User: The target is a DUF4352 domain-containing protein from Streptomyces kronopolitis: MEPSETPAKTPLVAVGKSGTYTAEDSATHVKTKMQITLKDVRTVSPSEINTTSKPKGQFVVLTLTVKNIGNKDGGFHPYGLMKWEDTQTAEQDASTLEKTDVGQDIDATYRPGQNVTGDVVLDVPRMGGKVNFYDGLAAASLSFELPAD

The starting nanobody, numbered sequentially, is: QVKLEESGGGLVQAGGSLRLSCAASERLSDNSLVAWFRQAPGAEREFVAVIAWDGDNSYYADSVKGRFTISRDNAKVTVYLQMNNLKREDTAVYFCAVGLLFRGFRKREGYYYWGQGTQVTVSS

This is the structural model for those sequences.
């Protein structure tokens, strides 16, 4: 391996924008290019997503379009791989196993050309800051900006 | 190889409660998911509930929300399923399964260790 002397900057994706990253299957090490568009960010109550769970902070829903723009199958499995931070709070796990009743299940393997719009439900202390997505790697693959309140 | 042993099944009247246990033979990694699935006669194995081995994140199938609670005891390497207000449609063999965070959590293909199952029968 020839590690980079200067790591590439992680793309920060604002609402309405897209970023790309290379997904790598943890078992086969097959790589493919993925694109994620951050369609919307909103807060929700437990009842709005039909859950009996209570968040530690607040539930925030990211509506994402995940597209495989490469030529091999690629996975998107966000649980355990989403971490929140802001300028005053060290990075912490934001993942939940929650889902909404809207859209398709985004936690999936994508064939080349497939795209799916669906929700990721996070648990964060507050709006603002960013959510770093780690695709099994030490450095974040993409970050998603949360609008300030 | 992790071995999983379910216990706590049995015969119960509708409206009653049972608590299932799933004991693992060795420690689980922090990135493990432990789930319950069930299979009624002639049906495919279906997802019931899942808990992350690290933290308190859990998720339930719609058919059991509000009635079932999944929990864990890391020291005993055991996951529990508290089943309240049981209905006849809850009758099934219940299976414990272990998978990883990166494999999807609601489909059986995401789980690589499985128990033998414990029968739950709900009578009217």
């Amino acid at each position: 391996m020839e590690p980079s002397e200067t790591p590439a900057k992680t793309p920060l994706v604002a609402v309405g924008k897209s970023g790309t990253y290379t997904a790598e299957d943890s078992a086969t090490h097959v790589k493919t290019k993925m694109q994620i568009t951050l369609k919307d960010v909103r807060t929700v109550s437990p009842s709005e997503i039909n859950t009996t769970s209570k968040p530690k902070g607040q539930f925030v829903v990211l509506t994402l379009t995940v597209k495989n723009i490469g030529n091999k199958d690629g996975g998107f499995h966000p649980y355990g791989l989403m971490k929140w931070e802001d300028t005053q709070t060290a990075e912490q796990d934001a993942s939940t196993l929650e889902k909404t009743d809207v859209g398709q299940d985004i936690d999936a393997t994508y064939r080349p050309g497939q795209n799916v719009t669906g929700d990721v439900v996070l648990d964060v202390p507050r709006m603002g800051g960013k959510v770093n997505f780690y695709d099994g790697l030490a450095a974040a693959s993409l970050s998603f900006e949360l609008p300030a309140d | 190889q992790v071995k999983l042993e379910e216990s706590g099944g049995g015969l119960v009247q509708a409206g009653g409660s049972l608590r299932l246990s799933c004991a693992a033979s060795e420690r689980l990694s922090d990135n493990s998911l432990v789930a319950w699935f069930r299979q009624a006669p002639g049906a495919e194995r279906e997802f019931v509930a899942v808990i992350a081995w690290d933290g308190d994140n859990s998720y339930y199938a719609d058919s059991v929300k509000g009635r079932f609670t999944i929990s864990r005891d890391n020291a005993k390497v055991t996951v529990y399923l508290q089943m309240n207000n049981l209905k006849r449609e809850d009758t099934a063999v219940y299976f414990c399964a272990v998978g990883l965070l990166f494999r999807g959590f609601r489909k059986r293909e995401g789980y690589y260790y499985w128990g033998q199952g414990t029968q739950v029968t709900v009578s009217s």

Every structure and binding verdict here comes from computation rather than experiment.

The first step makes Ser58Thr, Leu101Asp and Phe105Tyr in the binder. Ser58 grazes target Ser53, Leu97 and Glu98, Leu101 rests on target Tyr79, and Phe105 on target Leu97. Is the variant better, worse or a tie?

Expert: Far worse, by prediction. No reliable binding pose emerges. Extra polarity against greasy target side chains may be responsible, but the replacements cannot be separated.

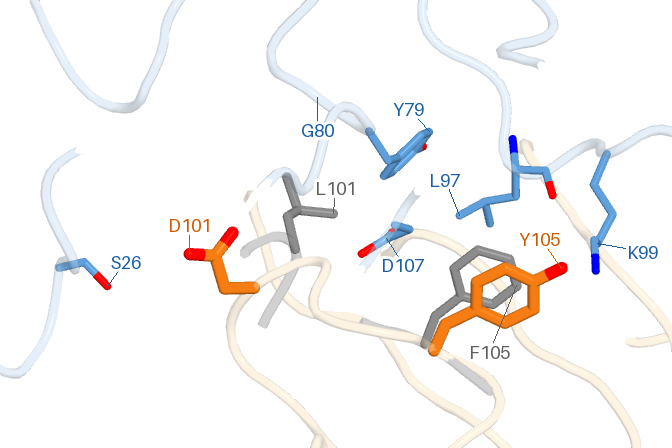
Phe105Tyr and Leu101Asp are overlaid on the earlier pose near target Tyr79 and Leu97, with old side chains gray, new ones orange and target residues blue. In every panel, a dashed line is a polar contact in that particular model; the text follows the consensus of the predictions, so the two can differ.

User: Next come Tyr59Ile, Phe105Arg and Arg106Gln. Binder Tyr59 lies along target Leu97, Glu98 and Lys99, Phe105 meets target Leu97, and Arg106 touches target Lys99 and salt-bridges target Asp105. Does the variant hold on as well?

Expert: No, it is predicted to hold on far less well. Its placement is uncertain, plausibly because two aromatic contacts and a charge pair are disturbed together.

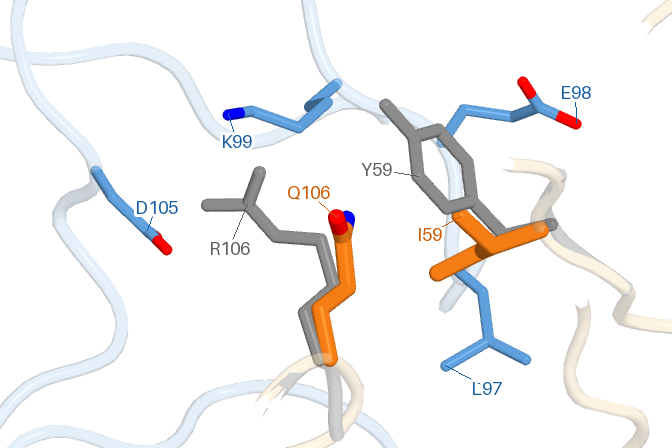
Tyr59Ile and Arg106Gln are overlaid on the earlier pose beside target Leu97, Lys99 and Asp105.

User: Are Leu100Arg, Leu101Arg and Phe102Tyr deleterious? In the binder's CDR3 loop, Leu100 has no lasting contact, Leu101 meets target Tyr79, and Phe102 meets target Leu81.

Expert: Yes, severely so in the model. No dependable complex forms. Exchanging adjacent leucines for charged arginines might unsettle this version of the loop.

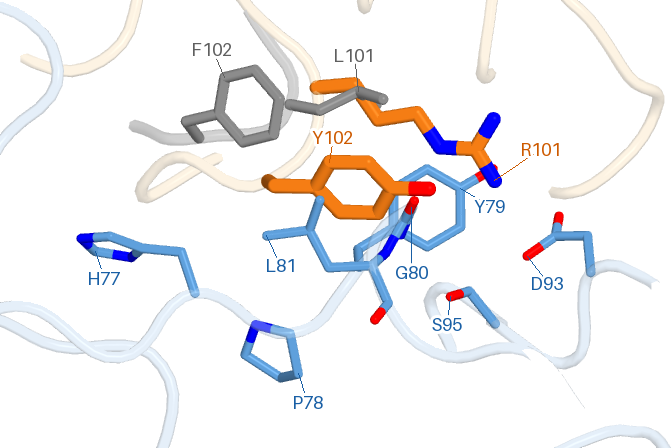
Leu101Arg and Phe102Tyr are superimposed on the earlier pose near target Tyr79 and Leu81.

User: Take just Leu101Asp and Phe102Tyr, at those same contacts with target Tyr79 and Leu81. Gain, loss or neutral?

Expert: A large predicted loss, with no settled pose. Aspartate is costly to shield from water and may suit target Tyr79 poorly, though it is not tested alone.

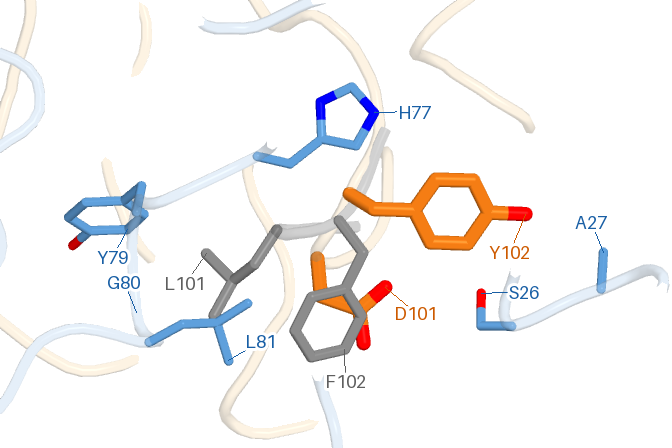
Phe102Tyr and Leu101Asp are overlaid on the earlier pose by target Tyr79, Gly80 and Leu81.

User: Binder Gly55 and Gly99 lack steady contacts, and Arg103 only brushes target His77. If Gly55Ser, Gly99Ala and Arg103Gly are the only differences, does binding stay the same?

Expert: No, predicted binding increases, and this becomes the baseline. Ser55 brushes target Tyr79, Gly103 brushes target His77 and Asp107, and Ala99 has no steady partner. Binder Leu33 now reaches target Leu97, whose backbone gains a hydrogen bond from binder Arg106, while binder Ala52 and Asn57 stop pressing on target Tyr79. The loops may be settling differently, with no single replacement clearly responsible.

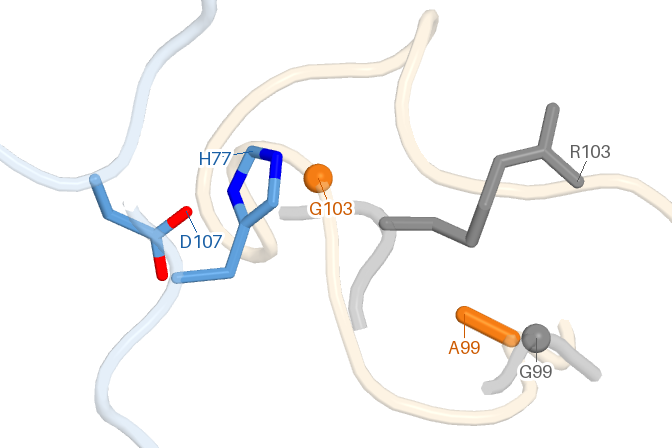
Arg103Gly and Gly99Ala appear with target His77 and Asp107.

User: How would you tag Ile51Phe with Gly104Arg: better, worse or tie? Binder Ile51 has no stable target contact, while the Gly104 backbone hydrogen-bonds to target Asp107.

Expert: Much worse, as computed, and without a trustworthy pose. Phenylalanine might crowd the nanobody's own fold, or arginine might fit poorly despite the nearby negative charge.

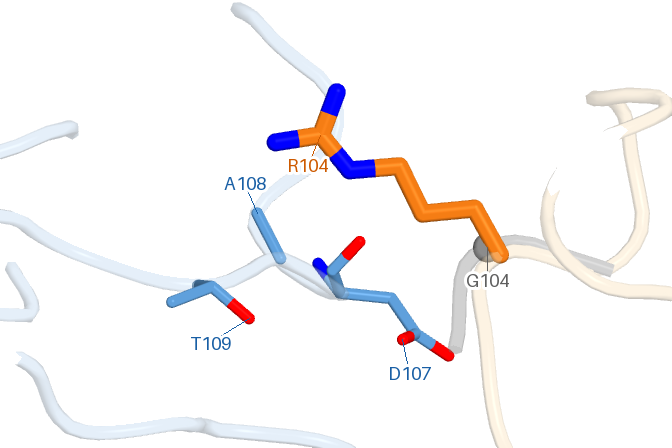
Gly104Arg is superimposed on the earlier pose beside target Asp107, Ala108 and Thr109.

User: Does the binder hold on as well with Tyr59Leu, Gly104Ala and Phe105Arg? Both old rings contact target Leu97, and the glycine backbone bonds to target Asp107.

Expert: No, its modelled hold is far weaker. No clear pose remains, perhaps because target Leu97 loses both aromatic neighbors and is offered a charge instead.

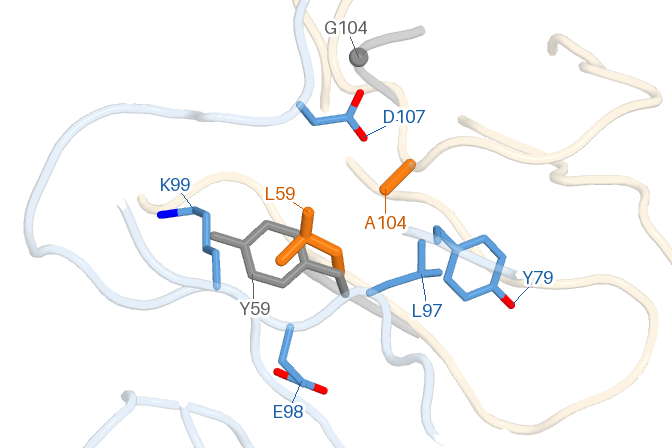
Tyr59Leu and Gly104Ala appear with target Leu97, Lys99 and Asp107.

User: Is Tyr59Leu with Arg106Lys deleterious? Binder Tyr59 spans target Leu97 to Lys99, and Arg106 links the target's Leu97 backbone, Lys99 and Asp105.

Expert: Yes, strongly, according to the prediction. The binder cannot be placed reliably. Lysine keeps the charge but lacks arginine's branched hydrogen-bonding group, which may matter, as may the missing ring at 59.

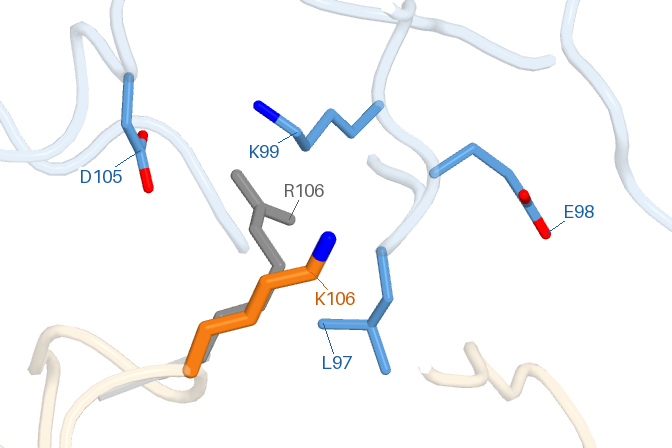
Arg106Lys is overlaid on the earlier pose near target Leu97, Lys99 and Asp105.

User: Label Tyr59Leu with Leu101Ile as gain, loss or neutral. Binder Tyr59 covers the same target loop, and Leu101 has no steady contact in this baseline.

Expert: A large computed loss, with the pose unresolved. Since Leu101Ile is conservative, suspicion falls on Tyr59Leu: leucine probably cannot cover the loop as a flat ring does.

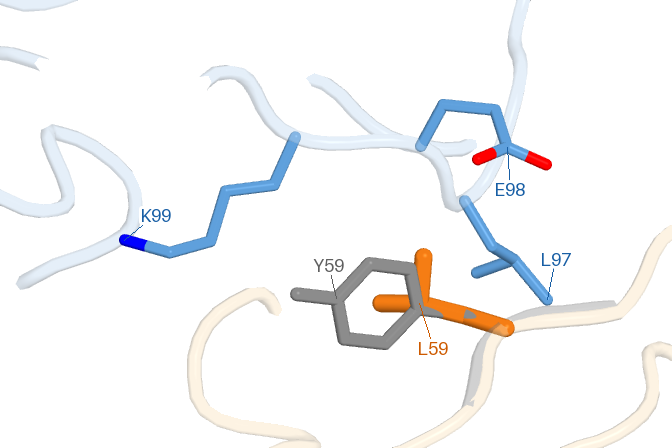
Tyr59Leu is overlaid on the earlier pose against target Leu97, Glu98 and Lys99.

User: With only Asn57Asp, Leu101Gly and Phe102Tyr, is binding unchanged? Binder Asn57 hydrogen-bonds to the target's Tyr79 and Ser95 backbone and touches its Leu97. Leu101 has no steady partner, and Phe102 skims target His77.

Expert: No, it is expected to fall sharply. There is no credible pose to inspect, but a negative charge at 57 or a floppier CDR3 could contribute.

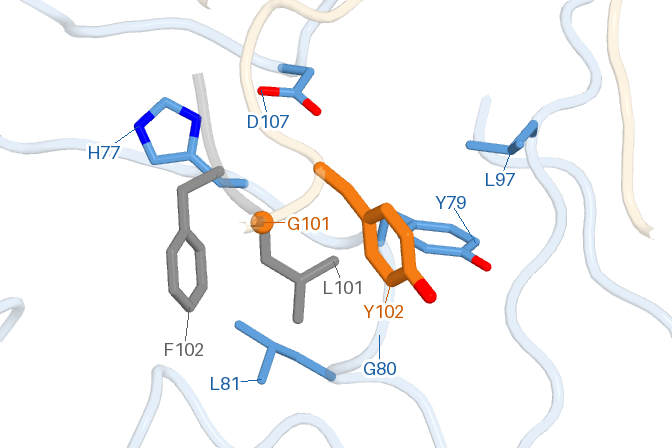
Phe102Tyr and Leu101Gly are superimposed on the earlier pose near target His77, Tyr79 and Leu81.

User: Now pair Ser55Asn with Asn57Asp. Binder Ser55 skims target Tyr79, and Asn57 has the bonds just described. Better, worse or tie?

Expert: Worse, by prediction. Asn55 still skims target Tyr79. Asp57 keeps the hydrogen bond to that tyrosine but loses the one to the target's Ser95 backbone and sits near target Asp93. Charge repulsion and the loss of asparagine's hydrogen-bond donor are likely causes.

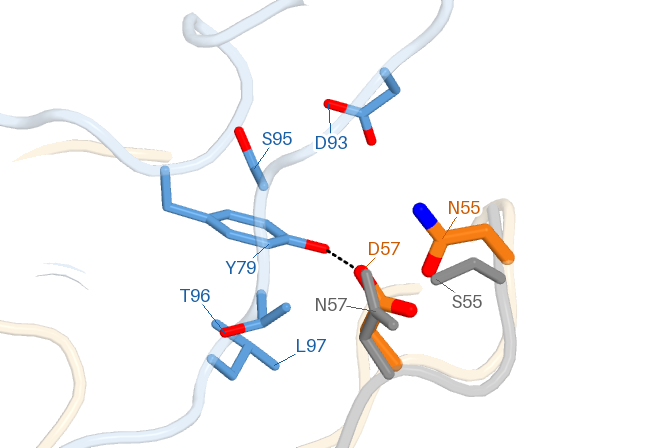
Asn57Asp and Ser55Asn appear with target Tyr79, Asp93 and Ser95.

User: Does a variant with Phe102Tyr and Gly104Leu hold on as well? Binder Phe102 grazes target His77, and Gly104 bonds through its backbone to target Asp107.

Expert: Yes, and even better in the model, so both join the baseline. Tyr102 rests against target Leu81, while Leu104 keeps the backbone bond and leans on target His77. The added packing probably helps, although either replacement could supply the gain.

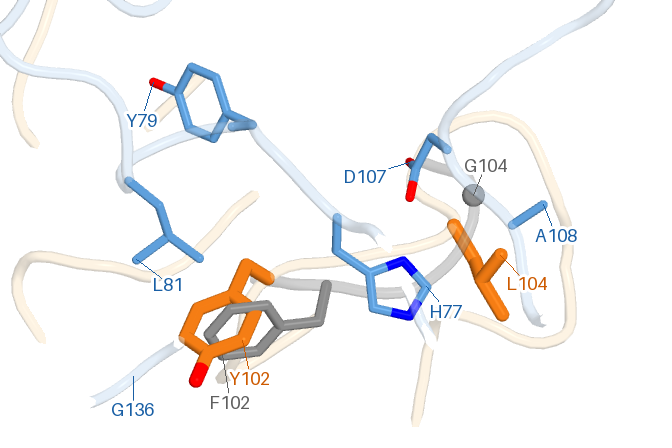
Phe102Tyr and Gly104Leu appear with target His77, Leu81 and Asp107.

User: Are Tyr59Glu and Arg106Ser deleterious? Both original binder residues still contact the target loop around Lys99, and Arg106 pairs with target Asp105.

Expert: Yes, predicted binding suffers greatly, and no convincing pose survives. Serine cannot form the salt bridge, and glutamate may be repelled by target Glu98.

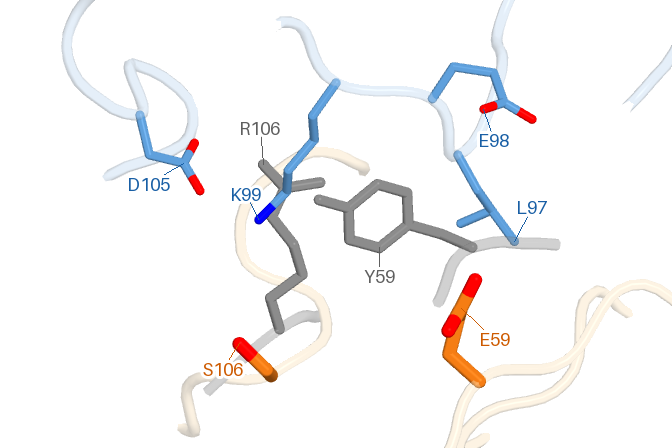
Arg106Ser and Tyr59Glu appear with target Glu98, Lys99 and Asp105.

User: Is Asn57Lys with Leu101Gln a gain, a loss or neutral? Binder Asn57 engages target Tyr79, Ser95 and Leu97, while Leu101 lacks a lasting contact.

Expert: About neutral, as computed, so the baseline stays. Lys57 keeps the packing and the bond to the target's Ser95 backbone, and Gln101 grazes target Ser26. The lysine's new salt bridge to target Asp93 may offset its lost hydrogen bond to target Tyr79.

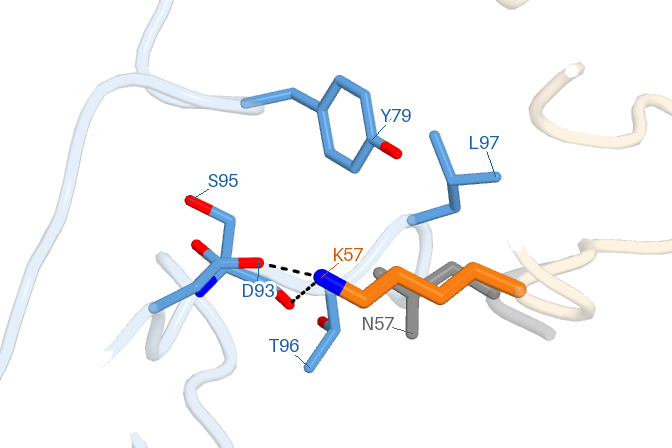
Asn57Lys appears with target Tyr79, Asp93 and Ser95.

User: If Ser58Thr, Leu101Arg and Tyr112Asp are the only differences, does binding remain the same? Binder Ser58 lightly touches target Ser53, Leu97 and Glu98, and the others have no steady contact.

Expert: No, it is predicted to increase, and all three carry forward. Thr58 makes the same light touches, and neither Arg101 nor Asp112 engages the target steadily, so the contacts do not explain the gain.

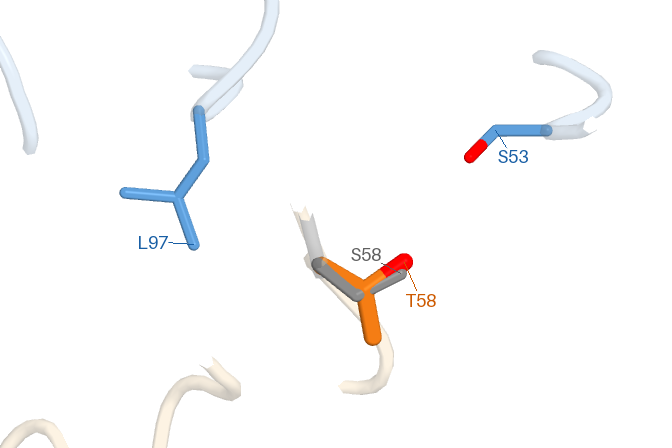
Ser58Thr appears beside target Ser53 and Leu97.

User: Tag Tyr59Phe with Phe105Ile as better, worse or tie. Binder Tyr59 lies across target Leu97, Glu98 and Lys99, and Phe105 against target Leu97.

Expert: Better, by prediction, making this the baseline. Phe59 covers the same residues, suggesting that the hydroxyl is dispensable. Ile105 still meets target Leu97 and adds a backbone hydrogen bond to target Asp107, perhaps because a smaller hydrophobic side chain lets the loop sit closer.

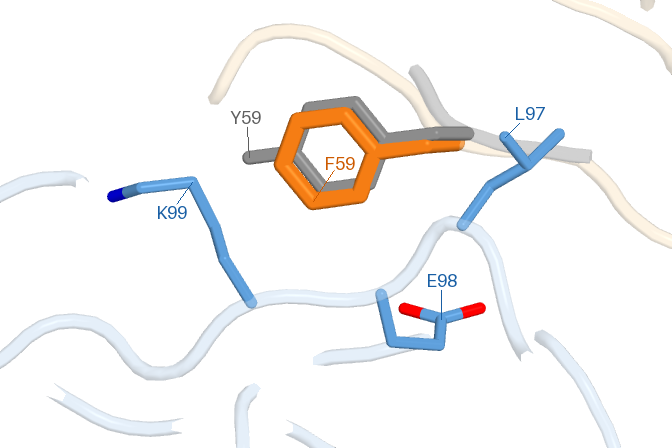
Tyr59Phe appears against target Leu97, Glu98 and Lys99.

User: Does the binder hold on as well with Gly103Leu and Arg106Ala? Gly103 brushes target His77 and Asp107, while Arg106 bonds to the target's Leu97 backbone and Asp105.

Expert: No, its expected hold is much weaker. Leu103 rests on target His77 and binder Ile105 reaches target Tyr79, but Ala106 merely grazes target Lys99. Binder Leu33 and Asn57 lose, respectively, packing and a hydrogen bond with target Tyr79, and Leu104 leaves target Ala108. Losing arginine's bonds is a likely cause, though Leu103 may also shift the loop.

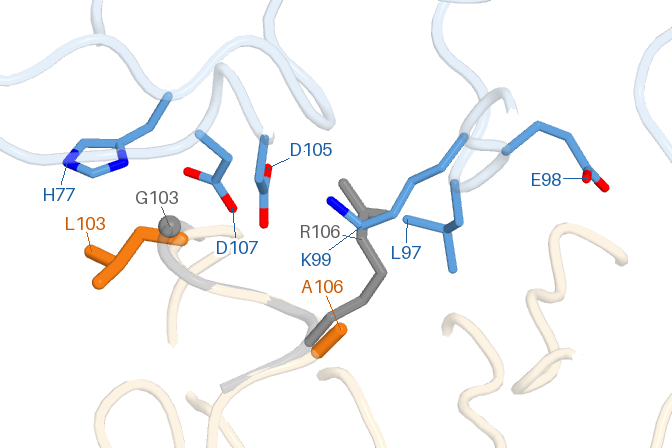
Arg106Ala and Gly103Leu appear with target His77, Lys99 and Asp105.

User: Are Leu33Thr, Gly103Ala and Arg106Tyr deleterious? Binder Leu33 sits against target Tyr79, Gly103 skims target His77 and Asp107, and Arg106 bridges target Leu97 and Asp105.

Expert: Yes, heavily so in the prediction, which finds no reliable pose. Tyrosine cannot replace the salt bridge, and the smaller, polar threonine may cover target Tyr79 poorly.

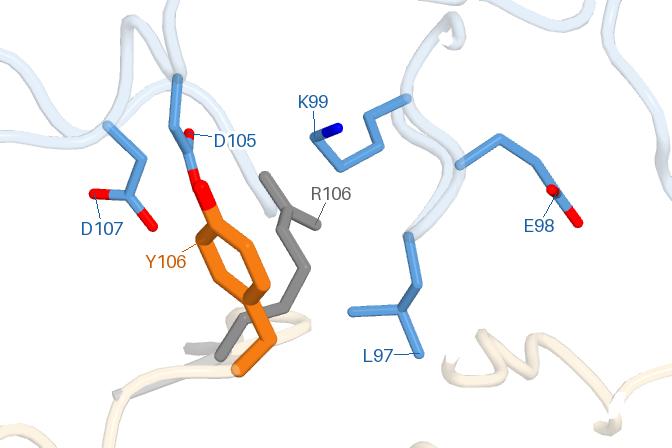
Arg106Tyr is overlaid on the earlier pose near target Leu97, Lys99 and Asp105.

User: Which design comes out best, and what does this target want from a binder?

Expert: The baseline reached with Tyr59Phe and Phe105Ile is best, with a confidently modelled interface and far better predicted binding than the start. It also carries Gly55Ser, Ser58Thr, Gly99Ala, Leu101Arg, Phe102Tyr, Arg103Gly, Gly104Leu and Tyr112Asp.

Its sequence is: QVKLEESGGGLVQAGGSLRLSCAASERLSDNSLVAWFRQAPGAEREFVAVIAWDSDNTFYADSVKGRFTISRDNAKVTVYLQMNNLKREDTAVYFCAVALRYGLIRKREGYDYWGQGTQVTVSS

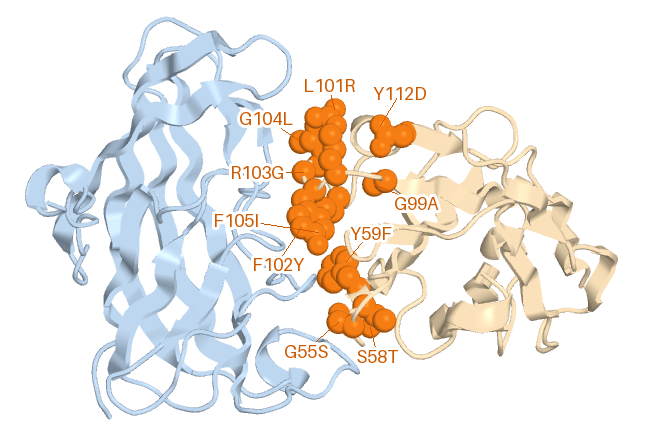
The whole final complex shows the target in pale blue and the binder in pale orange, with side chains that differ from the start as orange spheres.

The predictions favor hydrophobic cover for the target's Leu97 and Tyr79. Binder Val50, Phe59 and Ile105 surround the leucine, while binder Leu33 and Tyr102 meet the tyrosine. Position 59 appears to need an aromatic ring, whereas 105 accepts phenylalanine or isoleucine. Leucine at 104 covers target His77 and Ala108, and the binder backbone at 104 and 105 bonds to target Asp107.

For polar contacts, they favor binder Arg106, which joins target Asp105 to the target's Leu97 backbone, and a hydrogen-bond donor at 57, either asparagine or lysine. Framework Lys65 adds a bond to the backbone of target Asn50.

They disfavor aspartate at binder 57 or 101, more polar side chains at 105, and removing the ring at 59 or the arginine at 106. These lessons are inferred from grouped replacements, and context matters: Ser58Thr, Leu101Arg and Phe102Tyr each appear in large predicted losses as well as in the best design.